Recognition of Sheep Growth-Regulated Alpha Protein by an Antibody Fv

The target was growth-regulated alpha protein from sheep (Ovis aries), a chemokine that attracts neutrophils. The site comprised a hydrophobic patch formed by helices and strands, with a loop and several lysines along its rim.

Target sequence: APVVNELRCQCLQTVQGIHLKNMQSVKVTPPGPHCGQTEVIATLKTGQEVCLNPAAPMVKKIIDKMLNQASSN

Starting Fv: VH: EVQLVESGAEVKKPGSSVKVSCKASGDSLRNFGISWVRQAPGQGLEWMGGIISLFGLTNYAQKFQGRVTITADESTSTAYMELSSLRSEDTAVYYCARLTDKDDNIFETGLYMDVWGQGTTVTVSS VL: QSALTQPASVSGSLGQSVTISCTGSSSYFGDGNSVSWYQQHPGKAPNLMIYDNKRSSGVSNRFSGSKSGNTASLTISGLQAEDEADYYCSSSSPDFSSVFGGGTKLTVL

Structure prediction before any mutation:
């Protein structure tokens, strides 16, 4: 079978300078077949999607909550 | 323009719980966080914890971990702080305050408390 | 035993300047921490005056804040009678936790 050699993370960079008031929602995508890293993507009220730094302290809390909530069933 | 209005004064017995409300007007509760700060008579300000409802996140000062629960109801624009197992030293004025970010950097820097409620006096006496 | 140390009281004469210090461990003054100053008149809620080196909306330019090493400072110039109040410094971390200093009572002579 052909080897799929492309890993395709959506987040190549993370943003600076997001106001809380401009955010609509946040989604955490755990590691998977196409990206070996946790990705955290915010949707702004404009509809634009931006990537958040998974190492930032508040973003770590978001990751922990969303992954713990999914696993604690 | 944002205002925070807290619930009325409470008199409680030791061992009971109190739940203080904080109703926000002028902006949606999704656009900012809420912090809870108390002040015992003649004492300084003491941070208890906070909530950022957009993320469903709470954080509590270690001193209050296990006794405090902070929640928010976006449909009524109201945040709540519940403190259980009350003791006489919990007698204080309890403030809510809007947590907001500076300079477009919510995830890299701390937040500050720019709008305050007028405080709720809770008296714990037997 | 506040996490941040402030003098218990300071005083100054009308028209003079005073500086209130706020000192703590490096963990309160690192990158990502935000230091702010709050004014509280008797019987009133606190009011944000300074966040980092910026004045909150509506705050007189007589108030200024600075930070160097593990010390933050609030300077009030041109002292007026209404400046008599309690002043608290606060350090907030990026996880939205906060600590307060013990407070400083400013007396205007």
């Amino acid at each position: 079978a052909p080897v799929v050699n492309e890993l395709r993370c959506q987040c190549l960079q993370t943003v600076q300078g997001i106001h809380l008031k401009n955010m609509q929602s946040v989604k955490v995508t755990p590691p998977g077949p196409h990206c070996g890293q946790t990705e955290v993507i915010a949707t702004l009220k404009t509809g634009q999607e931006v990537c958040l730094n998974p190492a930032a302290p508040m973003v770590k809390k978001i990751i922990d909550k969303m992954l713990n909530q999914a696993s604690s069933n | 323009e944002v205002q925070l209005v807290e619930s009325g004064a409470e008199v409680k017995k030791p061992g009971s719980s109190v739940k203080v409300s904080c109703k926000a007007s002028g902006d949606s509760l999704r656009n900012f966080g809420i912090s809870w700060v108390r002040q015992a008579p003649g004492q300084g300000l003491e941070w208890m914890g906070g909530i950022i409802s957009l993320f469903g996140l709470t954080n509590y000062a270690q001193k209050f971990q296990g006794r405090v629960t902070i929640t928010a109801d976006e449909s009524t624009s109201t945040a709540y702080m519940e403190l259980s197992s009350l003791r006489s030293e919990d007698t204080a004025v309890y403030y809510c305050a809007r947590l907001t970010d500076k300079d477009d950097n919510i995830f890299e820097t701390g937040l500050y408390m720019d709008v305050w409620g007028q405080g709720t006096t809770v008296t714990v006496s037997s | 035993q506040s996490a941040l140390t402030q003098p218990a009281s300071v005083s100054g004469s009308l028209g003079q300047s005073v500086t209130i210090s706020c000192t703590g461990s490096s963990s309160y003054f690192g990158d990502g921490n935000s230091v702010s100053w709050y004014q509280q008149h008797p019987g009133k809620a606190p009011n944000l005056m300074i966040y980092d080196n910026k004045r909150s909306s509506g705050v007189s330019n007589r108030f200024s804040g600075s930070k160097s090493g593990n010390t933050a400072s609030l300077t009030i110039s041109g002292l007026q009678a209404e400046d008599e109040a309690d002043y608290y410094c606060s350090s907030s971390s990026p996880d939205f936790s906060s600590v307060f200093g013990g407070g400083t009572k400013l007396t205007v002579l």

All structures were computed, and statements about binding describe the predicted quality of an interface, untested by experiment. Numbering is sequential along each chain and follows no antibody scheme. Binder residues carry the prefix VH or VL, and residues without one belong to the target.

In the starting model, VH F55 of CDR-H2 and VH I106 and VH F107 of CDR-H3 covered the patch around L20, M23 and M58. CDR-H3 also hydrogen-bonded to the stretch from G17 to L20, while CDR-L3 rested against P57, M58 and K61. Each round made replacements in the template, meaning the best design so far, and was judged against it.

Round 1 combined VH N31D with VH D101P, and the variant was predicted to bind more weakly. VH D31 stayed against K21 and turned a hydrogen bond with K45 into a salt bridge. The proline, however, only grazed H19, whereas VH D101 had hydrogen-bonded to H19 and the L20 backbone. Main-chain bonds from CDR-H3 to G17 and I18 also disappeared. These losses probably outweighed the new ion pair, although neither replacement was tested alone.

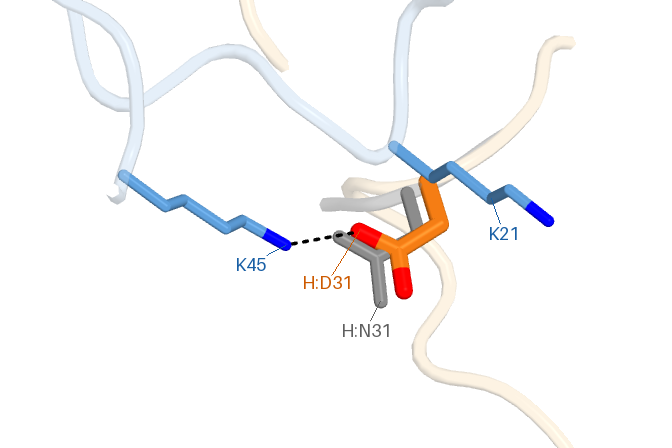
VH N31D is shown with K21 and K45, the old side chain in gray, the new one in orange and target residues in blue. The close-ups each come from a single predicted structure, whose polar contacts are dashed; a bond that most other predictions lack is treated as absent in the text.

In round 2, VH N105A left predicted binding about the same. The asparagine had only brushed G17 and I18, and alanine settled against G17. VH K102 gained a backbone hydrogen bond to H19, but VH D104 and VH I106 lost their main-chain pairing with the target loop. The changes seemed to cancel, and the template was kept.

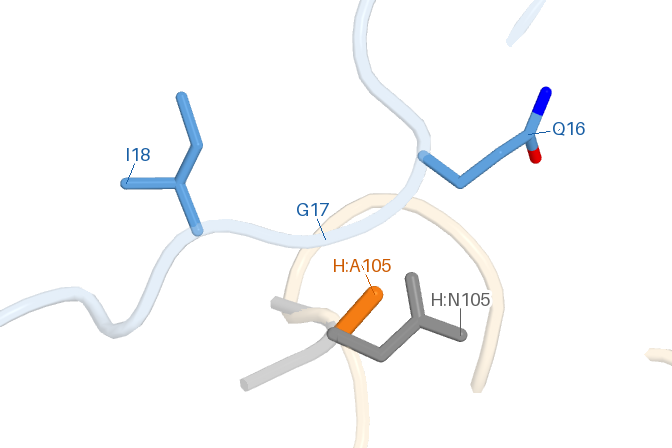
VH N105A is shown beside Q16, G17 and I18.

Round 3 paired VH N105V with VL F96Y, giving a design predicted to bind more weakly. Valine made only marginal contact with G17, and tyrosine lay against M58 as phenylalanine had. VH F107 reached I62, but VH F55 left M58 and VH D104 lost its backbone bonds to G17 and I18. A beta-branched residue may have constrained CDR-H3, though the added hydroxyl could also have contributed.

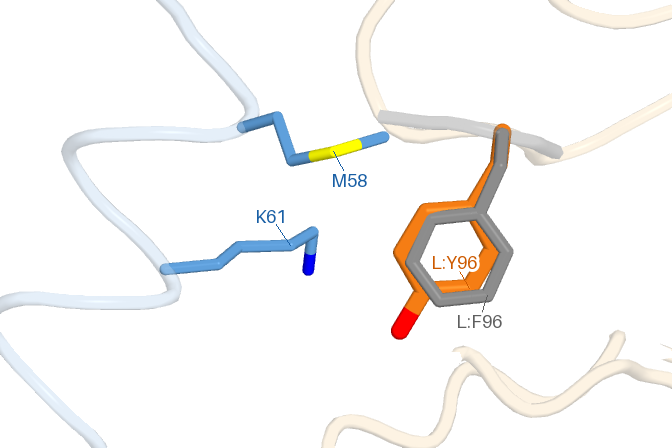
VL F96Y is shown with M58 and K61.

VH E108H, in round 4, made little difference to predicted binding and was not kept. Glutamate had skirted Q16, N53 and A56, whereas histidine leaned on Q16 and hydrogen-bonded to its backbone. That gain and others near I18 were apparently offset, as backbone bonds to G17 and I18 lapsed and VH L57 parted from I62.

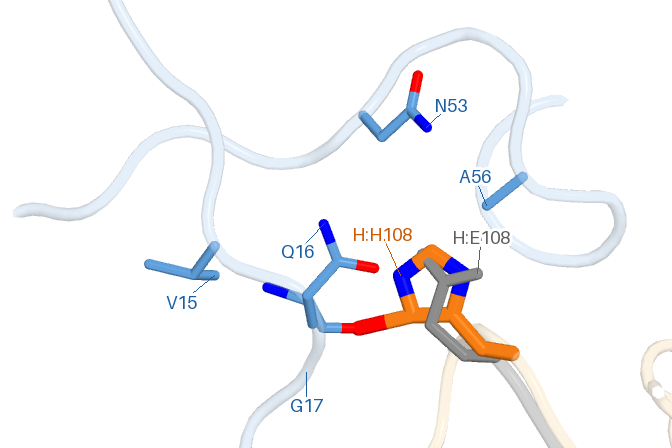
VH E108H is shown among V15, Q16, G17, N53 and A56.

Round 5 introduced VH F32V, VH L57D and VH F107L, and the Fv was predicted to bind far more weakly. No reliable bound arrangement emerged, so the new contacts could not be read. In the template, VH F32 had been peripheral, VH L57 had lain against K61, I62 and K65, and VH F107 had covered M23, L52, M58 and V59. Putting a charge at one nonpolar contact while shrinking another was a plausible cause.

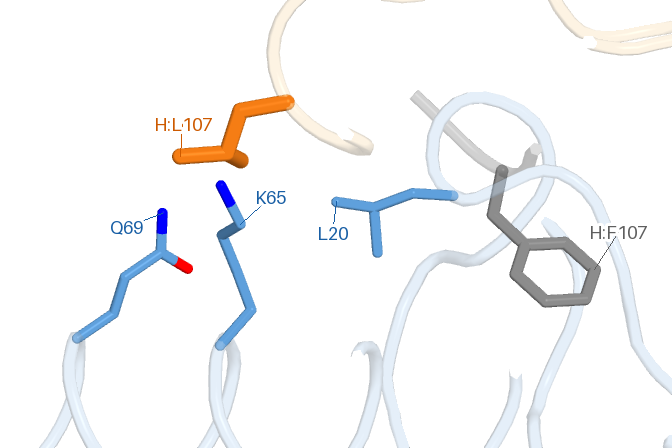
VH F107L is shown with L20, K65 and Q69, the old binder laid onto the new pose.

With VH S28T, VL D31G and VL N33Y, the round 6 design was predicted to bind slightly more tightly. None of these positions touched the target consistently before or after, and VH D104 lost a backbone bond to G17, so the contacts did not explain the gain. All three replacements entered the template.

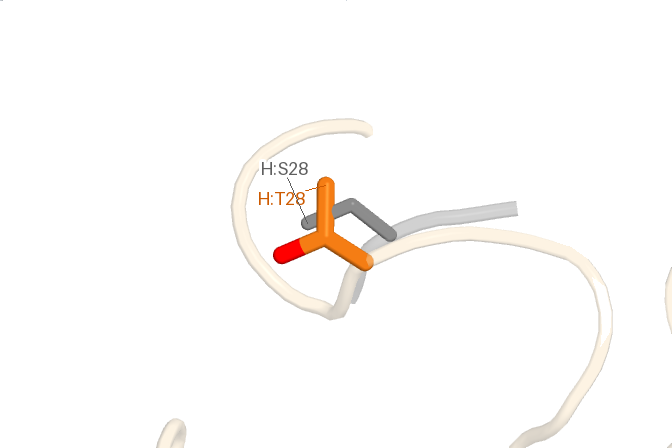
VH S28T is shown with no target residue near enough to be drawn.

Round 7 tested VH D101Q with VH E108D, and predicted binding was essentially unchanged. Glutamine kept the packing against H19 and the bond to the L20 backbone, but lacked the hydrogen bond to H19. VH D108 exchanged contact with Q16 for a backbone bond to H19. A new salt bridge between VH D103 and K21 may have helped offset lost contacts at I18, L20 and M58. The template stood.

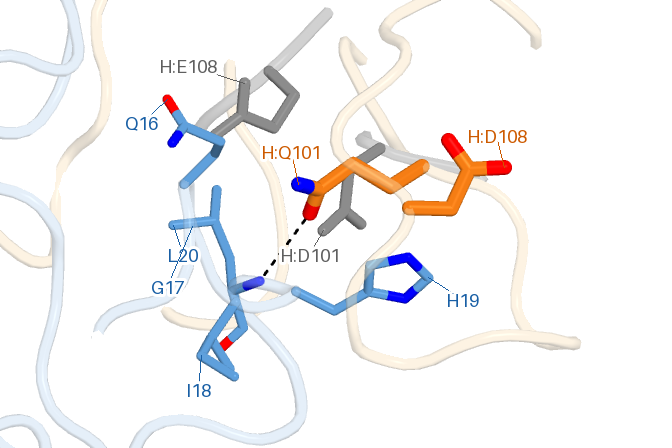
VH D101Q and VH E108D are shown along the target segment from Q16 to L20.

In round 8, VH N105G produced an Fv predicted to bind more tightly, and it became the template. Glycine only brushed G17, I18 and H19, so direct contact hardly accounted for the result. Since alanine had been neutral here and valine part of an unfavorable pair, the position may have benefited from backbone angles that glycine adopts most easily.

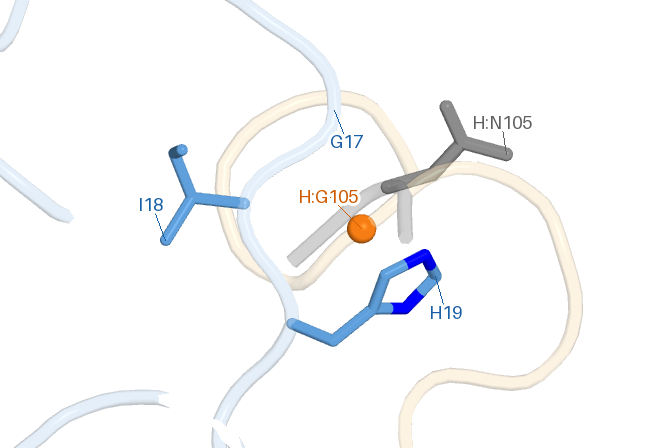
VH N105G is shown next to G17, I18 and H19.

The round 9 variant, VH E108F, was predicted to bind far more weakly. Glutamate had rested on Q16 at the rim, but the ring lay against G17, I18, H19 and M58, and the binder shifted. VH D101 lost its hydrogen bond to H19, CDR-H2 lost packing on L20 and M58, and VH R30 approached the like-charged K45. The ring seemed to gain its contacts by displacing a better arrangement, a cost that a new salt bridge from VH D104 to K21 did not repay.

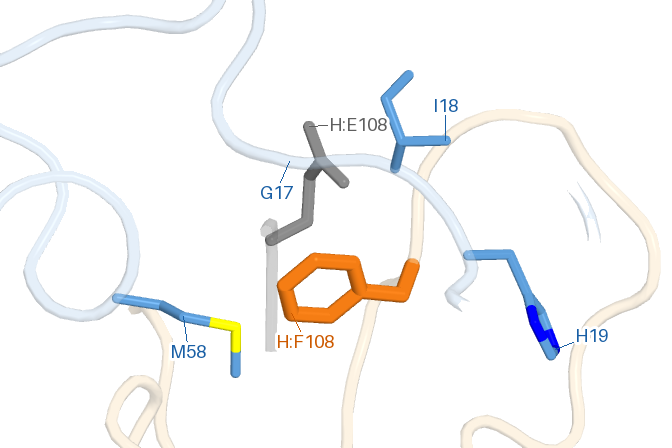
VH E108F is shown with G17, I18, H19 and M58, the old binder laid onto the new pose.

Round 10 brought VH F107M, with no appreciable change in predicted binding. Phenylalanine had spanned I18, M23, L52, M58, V59 and I62, of which methionine retained M23 and M58. New backbone bonds, from VH G105 to G17 and I18 and from VH N31 to K21, may have compensated for this and other losses. A flexible nonpolar side chain thus appeared tolerable, but the template kept its phenylalanine.

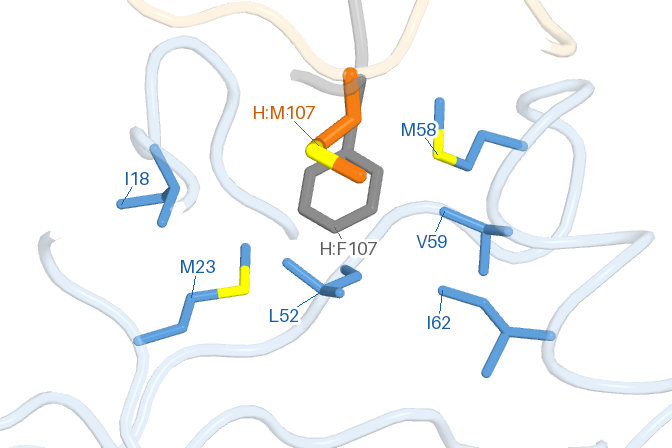
VH F107M is shown among I18, M23, L52, M58, V59 and I62.

When round 11 combined VH G56W, VH F107Y and VH E108L, the result was predicted to bind far more weakly. VH W56 made a backbone bond to K65, which glycine had scarcely reached. Tyrosine left the hydrophobic patch for G17, I18 and H19, while leucine moved inward to G17, L20 and M58, and CDR-H1 lost contacts with K21 and Q24. As in round 9, a hydrophobic residue at VH 108 may have competed for the patch, though the three effects were not separable.

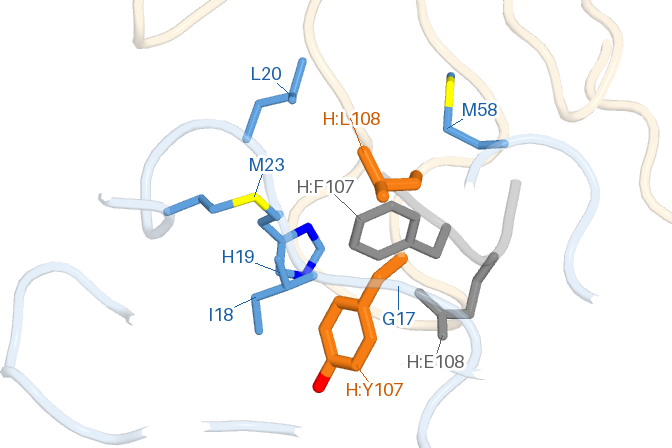
VH F107Y and VH E108L are shown with G17 to L20, M23 and M58, the old binder laid onto the new pose.

Round 12 joined VH R30S to VH F55L, and this design was predicted to bind more weakly. Serine did not reproduce the arginine's hydrogen bond to the Q24 backbone. Leucine held V26 and I62 but gave up the ring's contacts with L20, M23 and M58. Both side chains had lost reach, and either could have been responsible.

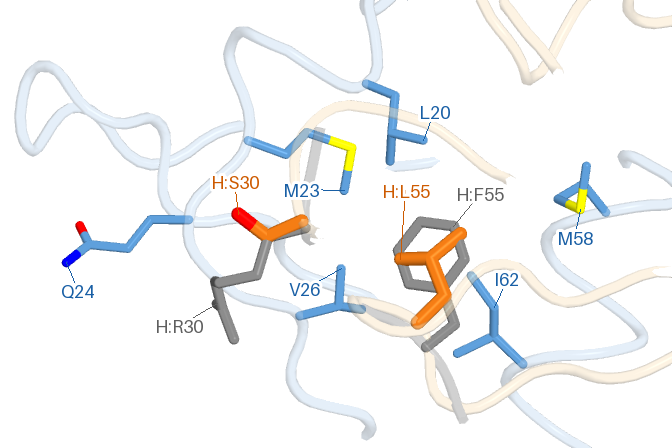
VH F55L and VH R30S are shown with L20, M23, Q24, V26, M58 and I62.

In round 13, the Fv carrying VH G56D and VL D95I was predicted to bind more tightly. VH D56 lay against K65, previously almost out of this position's reach, and formed both a salt bridge and a backbone hydrogen bond with it. VL I95 touched P57 and K61 as the aspartate had, perhaps better matching the proline ring and the lysine's hydrocarbon stem. The credit could not be divided, and both replacements joined the template.

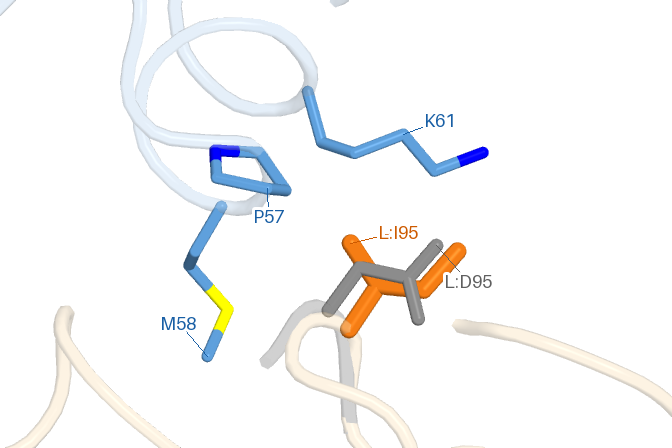
VL D95I is shown beside P57, M58 and K61.

After VH L57Q in round 14, the binder was predicted to bind far more weakly. Leucine had rested on K61 and K65, but the glutamine variant could not be placed on the target with confidence. Together with the aspartate of round 5, this suggested that the position needed a nonpolar group against the lysine stems, despite the charges at their tips.

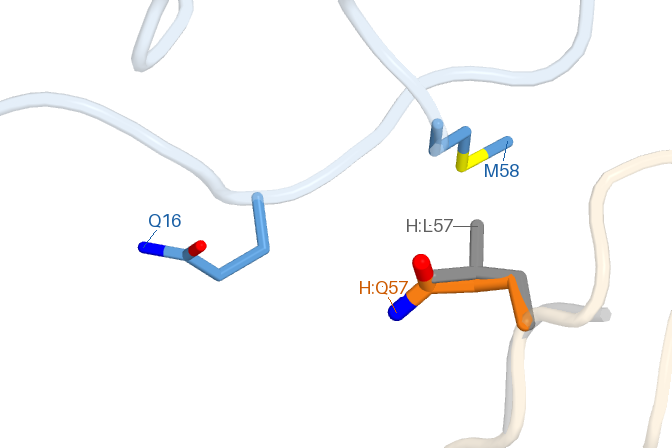
VH L57Q is shown with Q16 and M58, the old binder laid onto the new pose.

Round 15 examined VH R30L, which was predicted to bind more weakly. Leucine, with no side-chain donor, lost the hydrogen bond to the Q24 backbone and merely grazed L20. Packing elsewhere on Q16, I18 and M58 also lapsed. In keeping with the serine of round 12, the long arginine appeared to secure one edge of the interface.

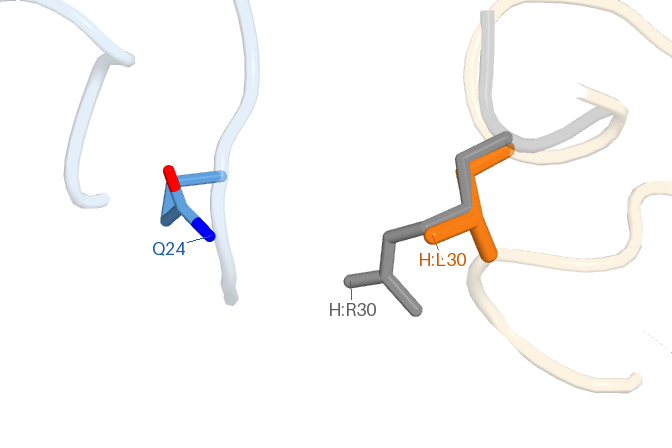
VH R30L is shown near Q24.

VH D101W and VH E108T were made together in round 16, and the variant was predicted to bind far more weakly. Tryptophan lay on L20 without the aspartate's hydrogen bonds to H19 and the L20 backbone. Threonine touched M58, whereas glutamate had engaged Q16 and the G17 backbone. VH I52 lost its packing, VH N31 lost its bond to K45, and VH R30 drew close to that lysine. The two acids had probably helped to position CDR-H3 along the target loop.

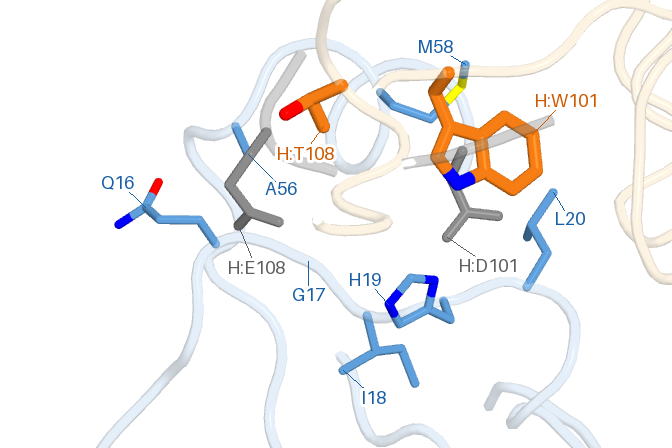
VH D101W and VH E108T are shown with Q16 to L20, A56 and M58.

Round 17 combined VH F55L, VH I106M and VH E108N in a design predicted to bind more weakly. Methionine preserved the isoleucine's backbone bond to I18 and its packing on L20 and M58. Asparagine hydrogen-bonded to Q16 in place of G17, and leucine again failed to reach L20 and M23. The echo of round 12 pointed to the missing ring, although VH F55L was never tested alone.

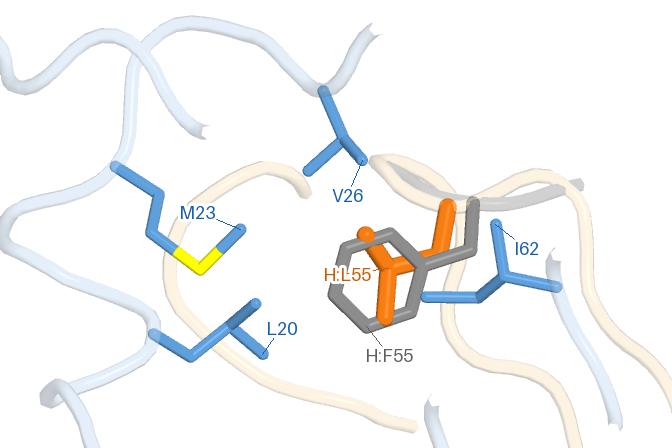
VH F55L is shown with L20, M23, V26 and I62.

The best design was the template from round 13, which was predicted to bind far more tightly than the starting Fv. It carried VH S28T, VH G56D and VH N105G, together with VL D31G, VL N33Y and VL D95I.

Final Fv: VH: EVQLVESGAEVKKPGSSVKVSCKASGDTLRNFGISWVRQAPGQGLEWMGGIISLFDLTNYAQKFQGRVTITADESTSTAYMELSSLRSEDTAVYYCARLTDKDDGIFETGLYMDVWGQGTTVTVSS VL: QSALTQPASVSGSLGQSVTISCTGSSSYFGGGYSVSWYQQHPGKAPNLMIYDNKRSSGVSNRFSGSKSGNTASLTISGLQAEDEADYYCSSSSPIFSSVFGGGTKLTVL

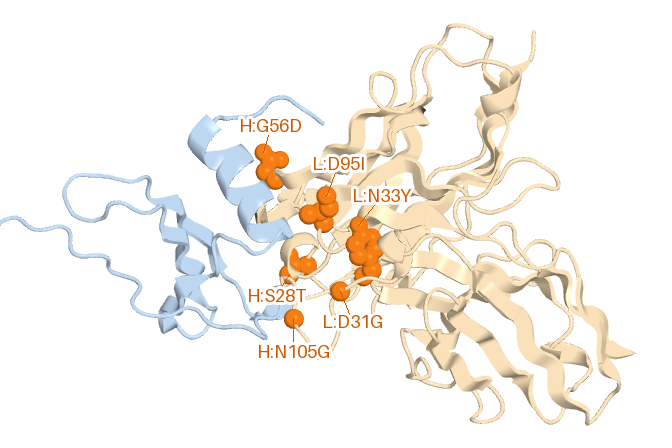
The final complex is shown with the target in pale blue, the binder in pale orange and the side chains that differ from the start as orange spheres.

Against this target, the predictions favored a nonpolar center held in place by polar edges. VH I52, VH L54, VH F55, VH I106 and VH F107 covered the patch around L20, M23 and M58, with phenylalanine apparently preferred at VH 55 and methionine tolerated at VH 107. Along the helix bearing K61 and K65, they favored leucine at VH 57 and the combination of aspartate at VH 56 with isoleucine at VL 95. At the other edges, they favored arginine at VH 30 to reach the Q24 backbone, a hydrogen-bonding side chain at VH 101 beside H19 and L20, glycine at VH 105, and a polar residue at VH 108 that stayed by the target loop. They disfavored polar groups at VH 57 and large hydrophobic ones at VH 108, as well as combinations that put proline or tryptophan at VH 101.